Editing a minibinder against Stage V sporulation protein S

The target was Stage V sporulation protein S, with this sequence: MDVIKVKANSRTAAVAGAIAGVIREHKHAEVQAIGAGAVNQAIKALVLAKGYLAEDGISIVAVPEFVDVEIDGKVRTAIKLIVEPR

The starting design was a 63-residue minibinder: MTEKEKEITENYLDDFDIVKDFFNEQIEKHGADNPERRRQIIKIMAYQQKENLKDYIEELKEA

Folding the sequences together gives this model.
Amino acid sequence: MDVIKVKANSRTAAVAGAIAGVIREHKHAEVQAIGAGAVNQAIKALVLAKGYLAEDGISIVAVPEFVDVEIDGKVRTAIKLIVEPR
Amino acid sequence: MTEKEKEITENYLDDFDIVKDFFNEQIEKHGADNPERRRQIIKIMAYQQKENLKDYIEELKEA
Repeated sequence: MDVIKVKANSRTAAVAGAIAGVIREHKHAEVQAIGAGAVNQAIKALVLAKGYLAEDGISIVAVPEFVDVEIDGKVRTAIKLIVEPR
Repeated sequence: MTEKEKEITENYLDDFDIVKDFFNEQIEKHGADNPERRRQIIKIMAYQQKENLKDYIEELKEA
């Protein structure tokens, strides 16, 4: 299962569509963002995906957690959103 | 306040509200009978709001 990685300049609708698609197919999605701007975008995208999925009768919840990732030999703190139907 | 500073501030306040609303929802959904889960979500919200504030201050300095 691939992790949906979000950047600060990611397009909200595209990320939301990806989240909705993964939920429809696998009933489990993981969204990861590094940096405050990317996390804001991930949250906005998730809010939009909730609306898309609600139209299909699917309700979702998201559990946030800290994750450490290594970039260029340095550890960065990321936020991961674990998304599942409720 | 310049137009650029006003725009930066409005974006910051919007992001603050989006993060607050999202995390409060998760606290309510996951935290009612799970104090450890509730605390974890609160810590992540606090971290994100602090990082947004840091970015806001830096953007104002550059404006």

The site lay where a target helix met a sheet. Ile43 and Leu46 on the helix joined Pro64, Phe66, Ile79 and Leu81 on the strands in a nonpolar surface, bordered by Asn40, Lys44, Lys50 and Arg86. The binder laid two helices across it. All structures and outcomes here were computed, not measured, and real binding may differ. Each trial edited the best design so far, called the reference.

Trial 1 changed the binder's glutamate 25 to proline and lysine 43 to arginine, and predicted binding weakened greatly. Glu25, in the first helix, had formed a salt bridge with target Lys50. Proline made no lasting contact, and its neighbors lost their hold on target Val61 and Pro64. Position 43 only grazed target Phe66 either way. The lost charge and a distorted helix were plausible causes, though the edits were not separated.

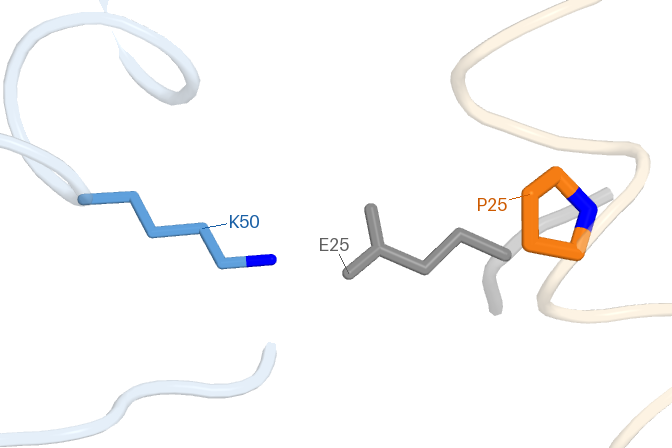
Glutamate 25 to proline beside target Lys50, with the old side chain gray, the new one orange and the target blue. Each close-up shows one of several predicted models, with close polar atoms joined by dashes; the description keeps to bonds found in a majority of the models.

The trial 2 variant, aspartate 15 to glutamine with glutamine 26 to arginine, was predicted to bind far less tightly than the reference. Asp15 had hydrogen-bonded to target Asn40 and paired with Lys44, while Gln26 had rested against target Pro64. The variant could not be placed reliably, leaving no new contacts to interpret.

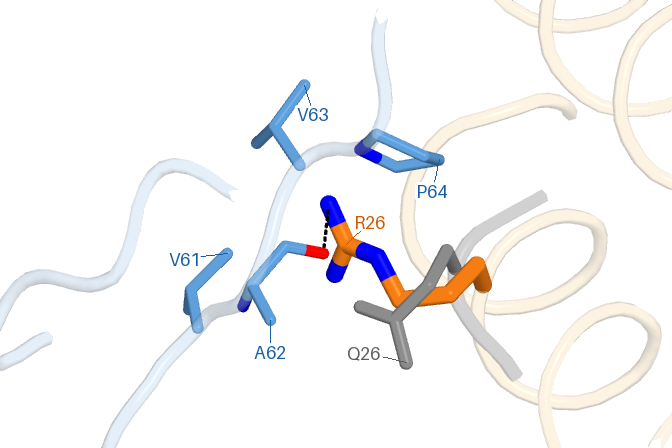
Glutamine 26 to arginine, with target Val61, Ala62, Val63 and Pro64.

Trial 3 changed lysine 29 to glutamate, and the computed consequence for complex formation was a gain. Lys29, on the first helix, had sat near the like charges of target Lys50 and Arg86. Glutamate formed a salt bridge with that arginine and packed against target Val61. Removing a lysine that met repulsion without compensating contacts probably helped. Glu29 was carried forward.

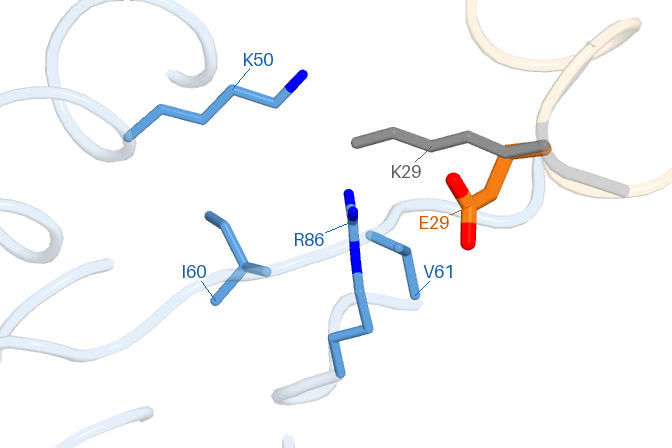
Lysine 29 to glutamate, with target Lys50, Ile60, Val61 and Arg86.

In trial 4, aspartate 15 to asparagine with isoleucine 44 to valine seemed to enhance predicted affinity. Asn15 stayed against target Asn40 and replaced the salt bridge to Lys44 with a hydrogen bond. On the second helix, the smaller Val44 kept target Pro64, Phe66 and Ile79 but let go of Glu65. Elsewhere, binder Phe23 reached target Ile43, binder Arg37 reached target Val63, and binder Gln26 took over from His30 in bonding to the backbone of target Ala62. The helices may have settled more comfortably, but neither edit could be credited alone. Both entered the reference.

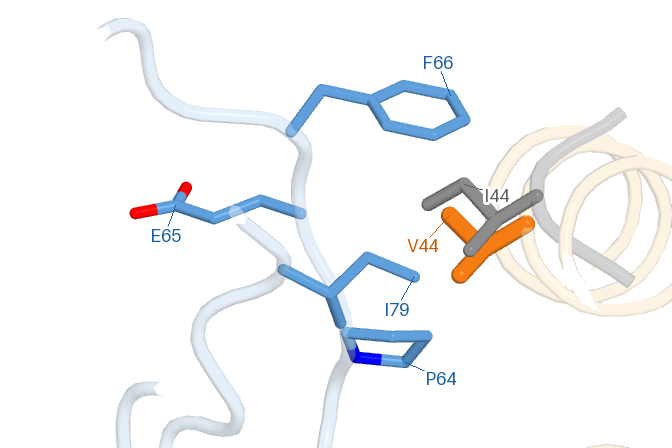
Isoleucine 44 to valine, with target Pro64, Glu65, Phe66 and Ile79.

In terms of modelled binding, trial 5, phenylalanine 22 to leucine with glutamine 40 to leucine, was a large step backward. The Phe22 ring had reached from the first helix to target Ile43, Leu46 and Leu81, and binder Gln40 had hydrogen-bonded to the backbone of target Pro64. No dependable complex emerged. Leucine offers less surface than the ring and cannot make that bond, so either edit could have hurt.

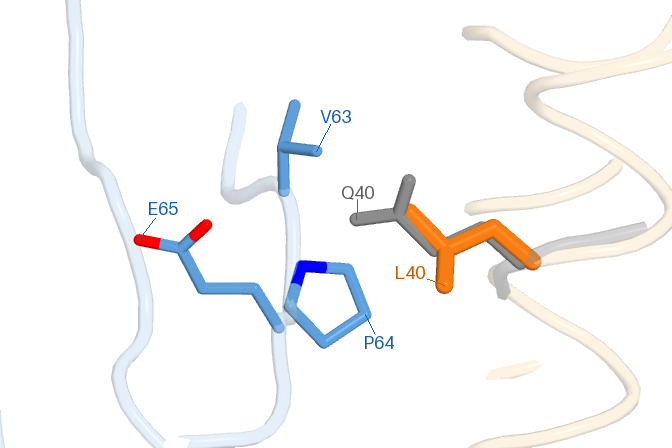
Glutamine 40 to leucine, with target Val63, Pro64 and Glu65.

Trial 6 changed valine 44 to phenylalanine, and put simply, the binder was expected to stick less tightly. The ring kept valine's partners and added target Val39 and Ile43. However, binder Gln40 lost its bond to the target backbone, and binder Gln48 came away from target Ala36. The extra bulk probably won its contacts by displacing its neighbors.

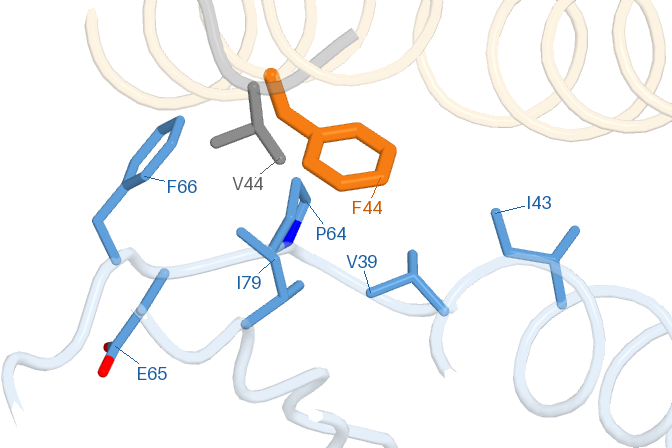
Valine 44 to phenylalanine, with target Val39, Ile43, Pro64, Phe66 and Ile79.

Trial 7 combined phenylalanine 22 to leucine with glutamate 29 to lysine, and predicted binding fell far below the reference. The edits removed the ring from the target's nonpolar patch and returned a lysine to the position that had paired with target Arg86. Both were plausible liabilities, but the variant's placement was too uncertain to tell.

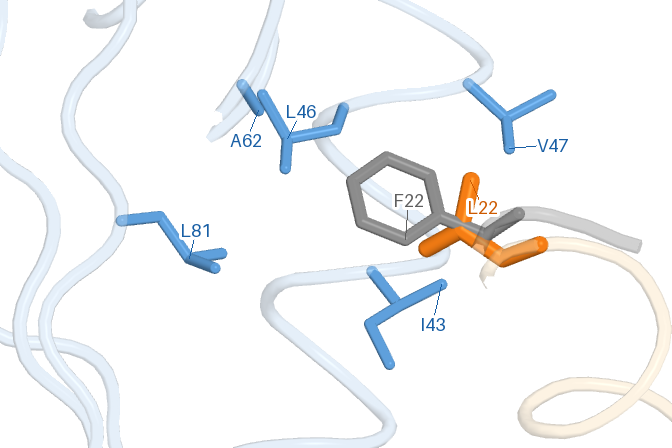
Phenylalanine 22 to leucine, with target Ile43, Leu46, Val47, Ala62 and Leu81.

The trial 8 variant, phenylalanine 22 to leucine with glutamate 29 to glutamine, was predicted to bind far less tightly. It too lacked a reliable placement, although glutamine brought no positive charge toward target Arg86. Suspicion fell on Leu22, common to trials 5, 7 and 8, though each had included a second edit.

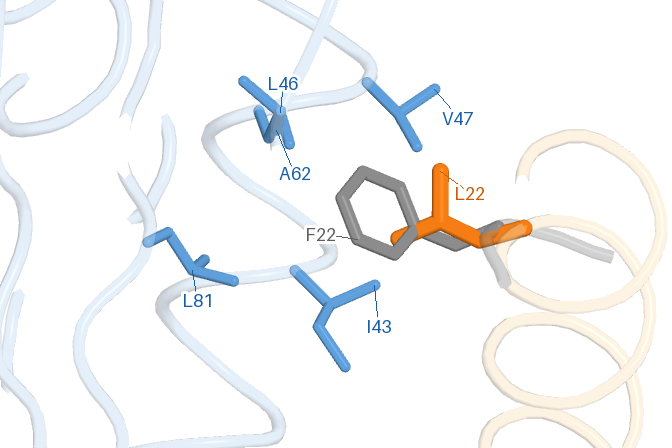
Phenylalanine 22 to leucine among target Ile43, Leu46 and Leu81.

Trial 9 changed glutamate 29 to arginine, with essentially no difference in computed complex formation. The salt bridge to target Arg86 went, but arginine stayed against target Val61 and hydrogen-bonded to Ser59 and the backbones of Ile60 and Arg86. These bonds, which the original lysine had lacked, may have offset the unfavorable charge. The reference kept Glu29.

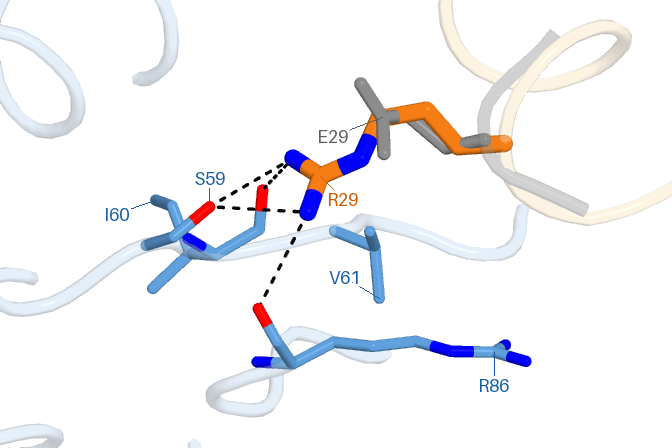
Glutamate 29 to arginine, with target Ser59, Ile60, Val61 and Arg86.

In trial 10, aspartate 55 to glutamate seemed to leave predicted affinity intact. Both acids, on the second helix, only brushed target Ala36 and Gly37, so the added length apparently had little to engage. Binder Gln48 lost its packing against that alanine at no evident cost. The edit was not kept.

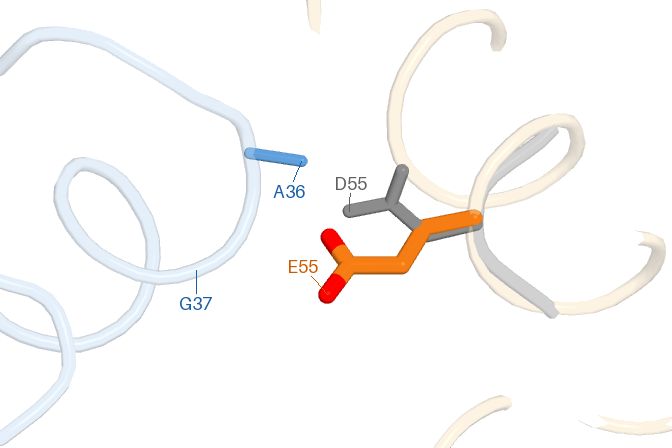
Aspartate 55 to glutamate, with target Ala36 and Gly37.

For modelled binding, trial 11, glutamate 29 to proline with lysine 43 to arginine, was neither a gain nor a loss. Pro29 touched target Arg86 but gave up the salt bridge and Val61, while binder Arg43 met target Phe66 more lightly than lysine had. The contacts did not explain this tolerance, but the salt bridge appeared dispensable. The reference stood.

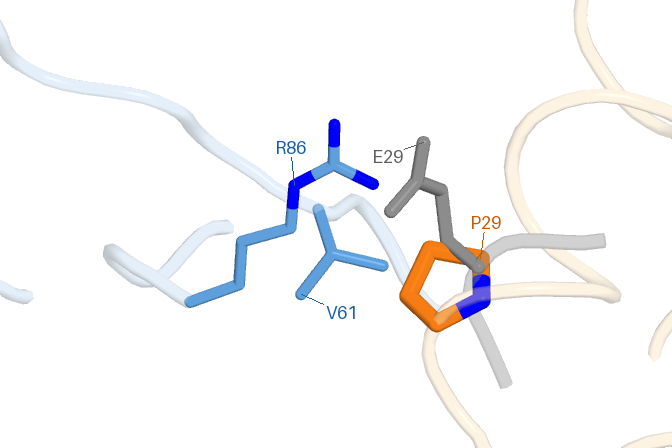
Glutamate 29 to proline, with target Val61 and Arg86.

Trial 12 changed asparagine 15 to leucine, and the binder was expected to stick less tightly. Leucine still lay against target Asn40 but could not hydrogen-bond to Lys44. New contacts elsewhere, including binder Val19 against target Ile43, did not make up the difference. This polar edge of the site probably preferred a polar partner.

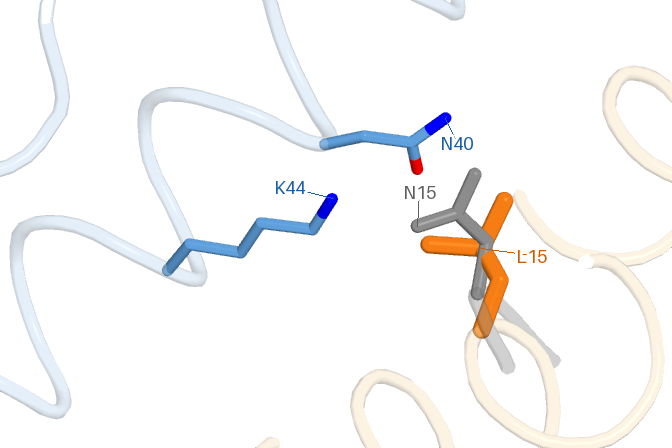
Asparagine 15 to leucine, with target Asn40 and Lys44.

Trial 13 changed phenylalanine 23 to tyrosine and glutamate 51 to glutamine, and predicted binding weakened sharply. Phe23 had packed against target Ile43 and Pro64, whereas Glu51 had scarcely reached target Ala36. A hydroxyl forced into nonpolar surroundings was the likelier problem, but with paired edits and no trustworthy complex, that remained an inference.

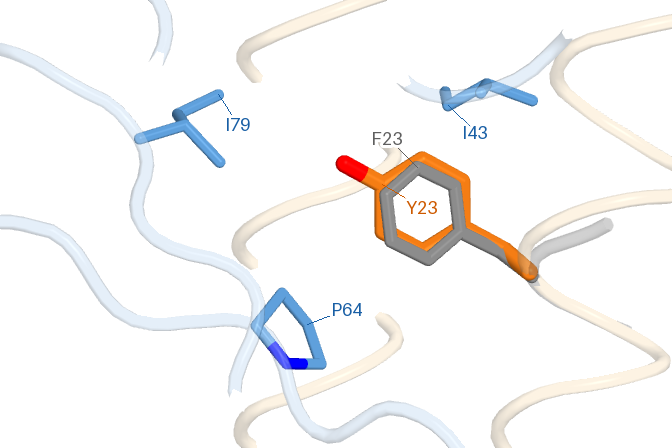
Phenylalanine 23 to tyrosine, overlaid on the earlier design's pose, with target Ile43, Pro64 and Ile79.

The trial 14 variant, isoleucine 18 to leucine with histidine 30 to alanine, was predicted to bind more tightly than the reference. Ile18 had leaned only on target Lys44, whereas Leu18 also covered Asn40 and Ile43. Ala30 largely withdrew from target Val61 and Val63, and binder Asn15 lost its hydrogen bond to target Lys44, so that bond was evidently not essential. Leucine branches farther from the backbone and may have fitted better, and both new residues favor helices. Their shares were not separated, and both were carried forward.

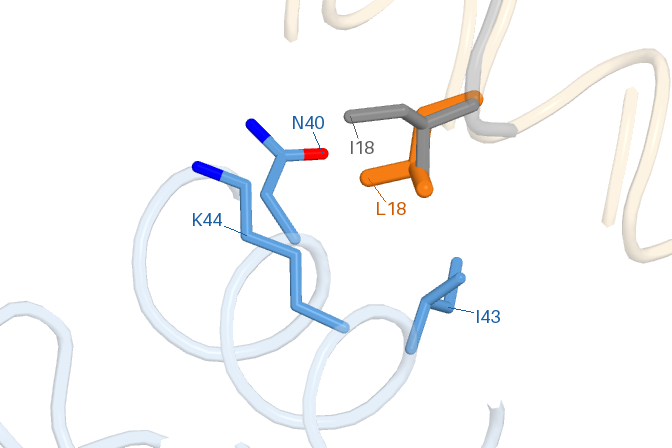
Isoleucine 18 to leucine, with target Asn40, Ile43 and Lys44.

Trial 15 changed phenylalanine 22 to glutamine, and the computed consequence was a large loss in complex formation. With a polar amide replacing the ring that had covered target Ile43, Leu46 and Leu81, the binder found no convincing seat. This edit stood alone, giving the most direct evidence that Phe22 served as a hydrophobic anchor.

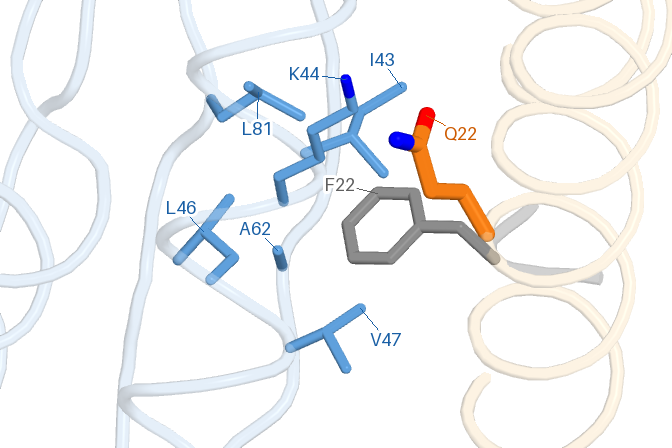
Phenylalanine 22 to glutamine, overlaid on the earlier design's pose, with target Ile43, Leu46, Val47 and Leu81.

In trial 16, phenylalanine 23 to glycine with glutamine 48 to lysine seemed to diminish predicted affinity severely. Glycine removed the ring facing target Ile43 and Pro64. Gln48, on the second helix, had packed against target Ala36 and Val39 and hydrogen-bonded to Asn40 and the Ala36 backbone, an arrangement lysine would struggle to copy. The variant's position was unresolved, and either loss might have sufficed.

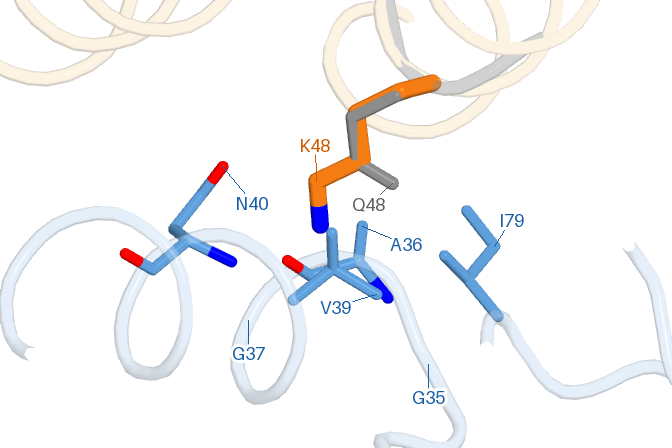
Glutamine 48 to lysine, overlaid on the earlier design's pose, with target Ala36, Val39 and Asn40.

In terms of modelled binding, trial 17, phenylalanine 22 to tyrosine with alanine 30 to tyrosine, was a step backward. Tyr22 held target Ile43 and Leu46 but traded Leu81 for Val47. Tyr30 reached target Val61, while binder Gln26 and Glu29 lost packing against target Ala62 and Arg86, respectively. The hydroxyl at 22 or the bulk at 30 may have nudged the first helix aside.

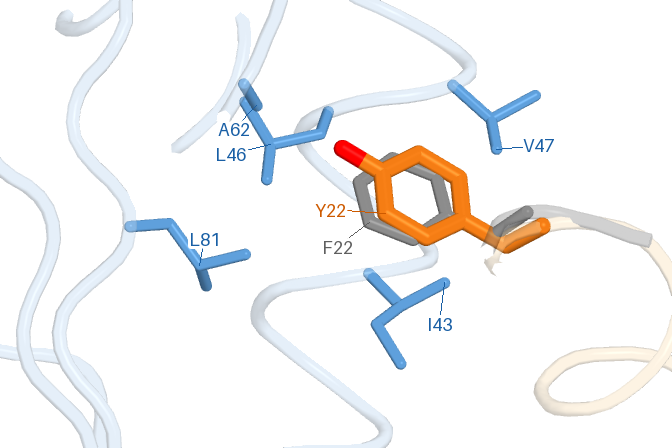
Phenylalanine 22 to tyrosine, with target Ile43, Leu46, Val47 and Leu81.

Trial 18 changed lysine 43 to histidine, and the binder was expected to stick about as before. Histidine settled against target Phe66, which lysine had only skimmed in this reference. The contact was probably too peripheral to matter, and the edit was not kept.

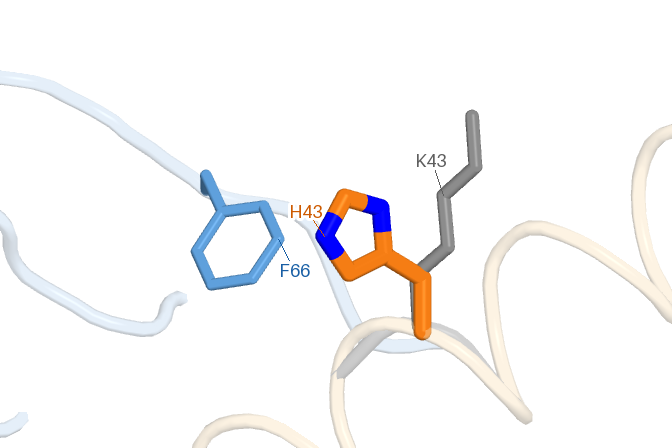
Lysine 43 to histidine beside target Phe66.

Trial 19 changed tyrosine 47 to leucine and aspartate 55 to phenylalanine, and predicted binding weakened greatly. Tyr47 had stretched from the second helix across target Phe66, Thr77 and Ile79, of which leucine kept only Phe66. Phe55 found no stable partner, and binder Leu18 and Gln26 lost packing against target Asn40 and Ala62. Reduced coverage of the sheet was a likely cause, though an exposed Phe55 may have contributed.

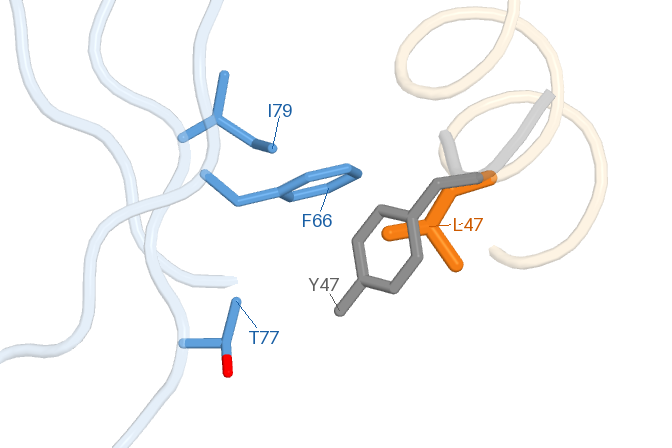
Tyrosine 47 to leucine, with target Phe66, Thr77 and Ile79.

The best design overall came from trial 14 and carried Asn15, Leu18, Glu29, Ala30 and Val44. It was predicted to bind far better than the start, with a confidently modelled interface.

Its sequence was: MTEKEKEITENYLDNFDLVKDFFNEQIEEAGADNPERRRQIIKVMAYQQKENLKDYIEELKEA

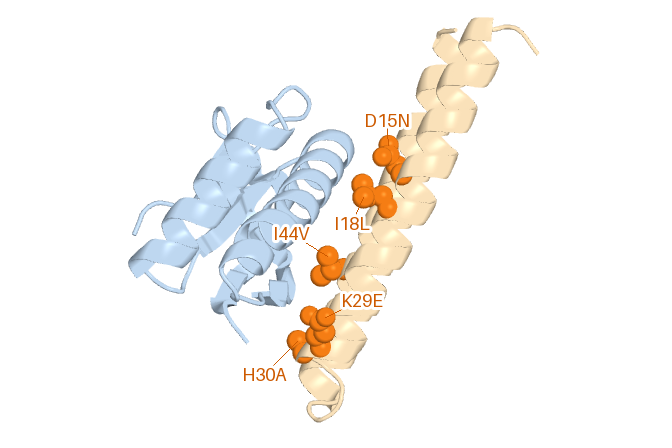
The final complex, with the target pale blue, the binder pale orange and the side chains that differ from the start as orange spheres.

The predictions favored a binder with a closely fitted nonpolar core. Its Phe22 covered target Ile43, Leu46 and Leu81, its Phe23 spanned target Ile43 and Pro64, and its Tyr47 lay over target Phe66, Thr77 and Ile79. Beside these rings, they favored leucine at binder position 18 and a compact valine at 44, although each arrived with a companion edit.

Around that core, the favored side chains were polar. Binder Asn15, Gln48 and Asn52 gathered at target Asn40, and binder Gln26 bonded to the backbone of target Ala62. Binder Glu25 and Glu29 faced the basic edge formed by target Lys50 and Arg86, though position 29 also accepted arginine or proline. The substitutions tolerated at binder positions 43 and 55 brought no gain.

The predictions argued most directly against glutamine at binder position 22, phenylalanine at 44, leucine at 15 and lysine at 29. With the less certain evidence of paired edits, they also discouraged shrinking the core rings, adding a hydroxyl to Phe22 or Phe23, and placing proline at 25 or lysine at 48.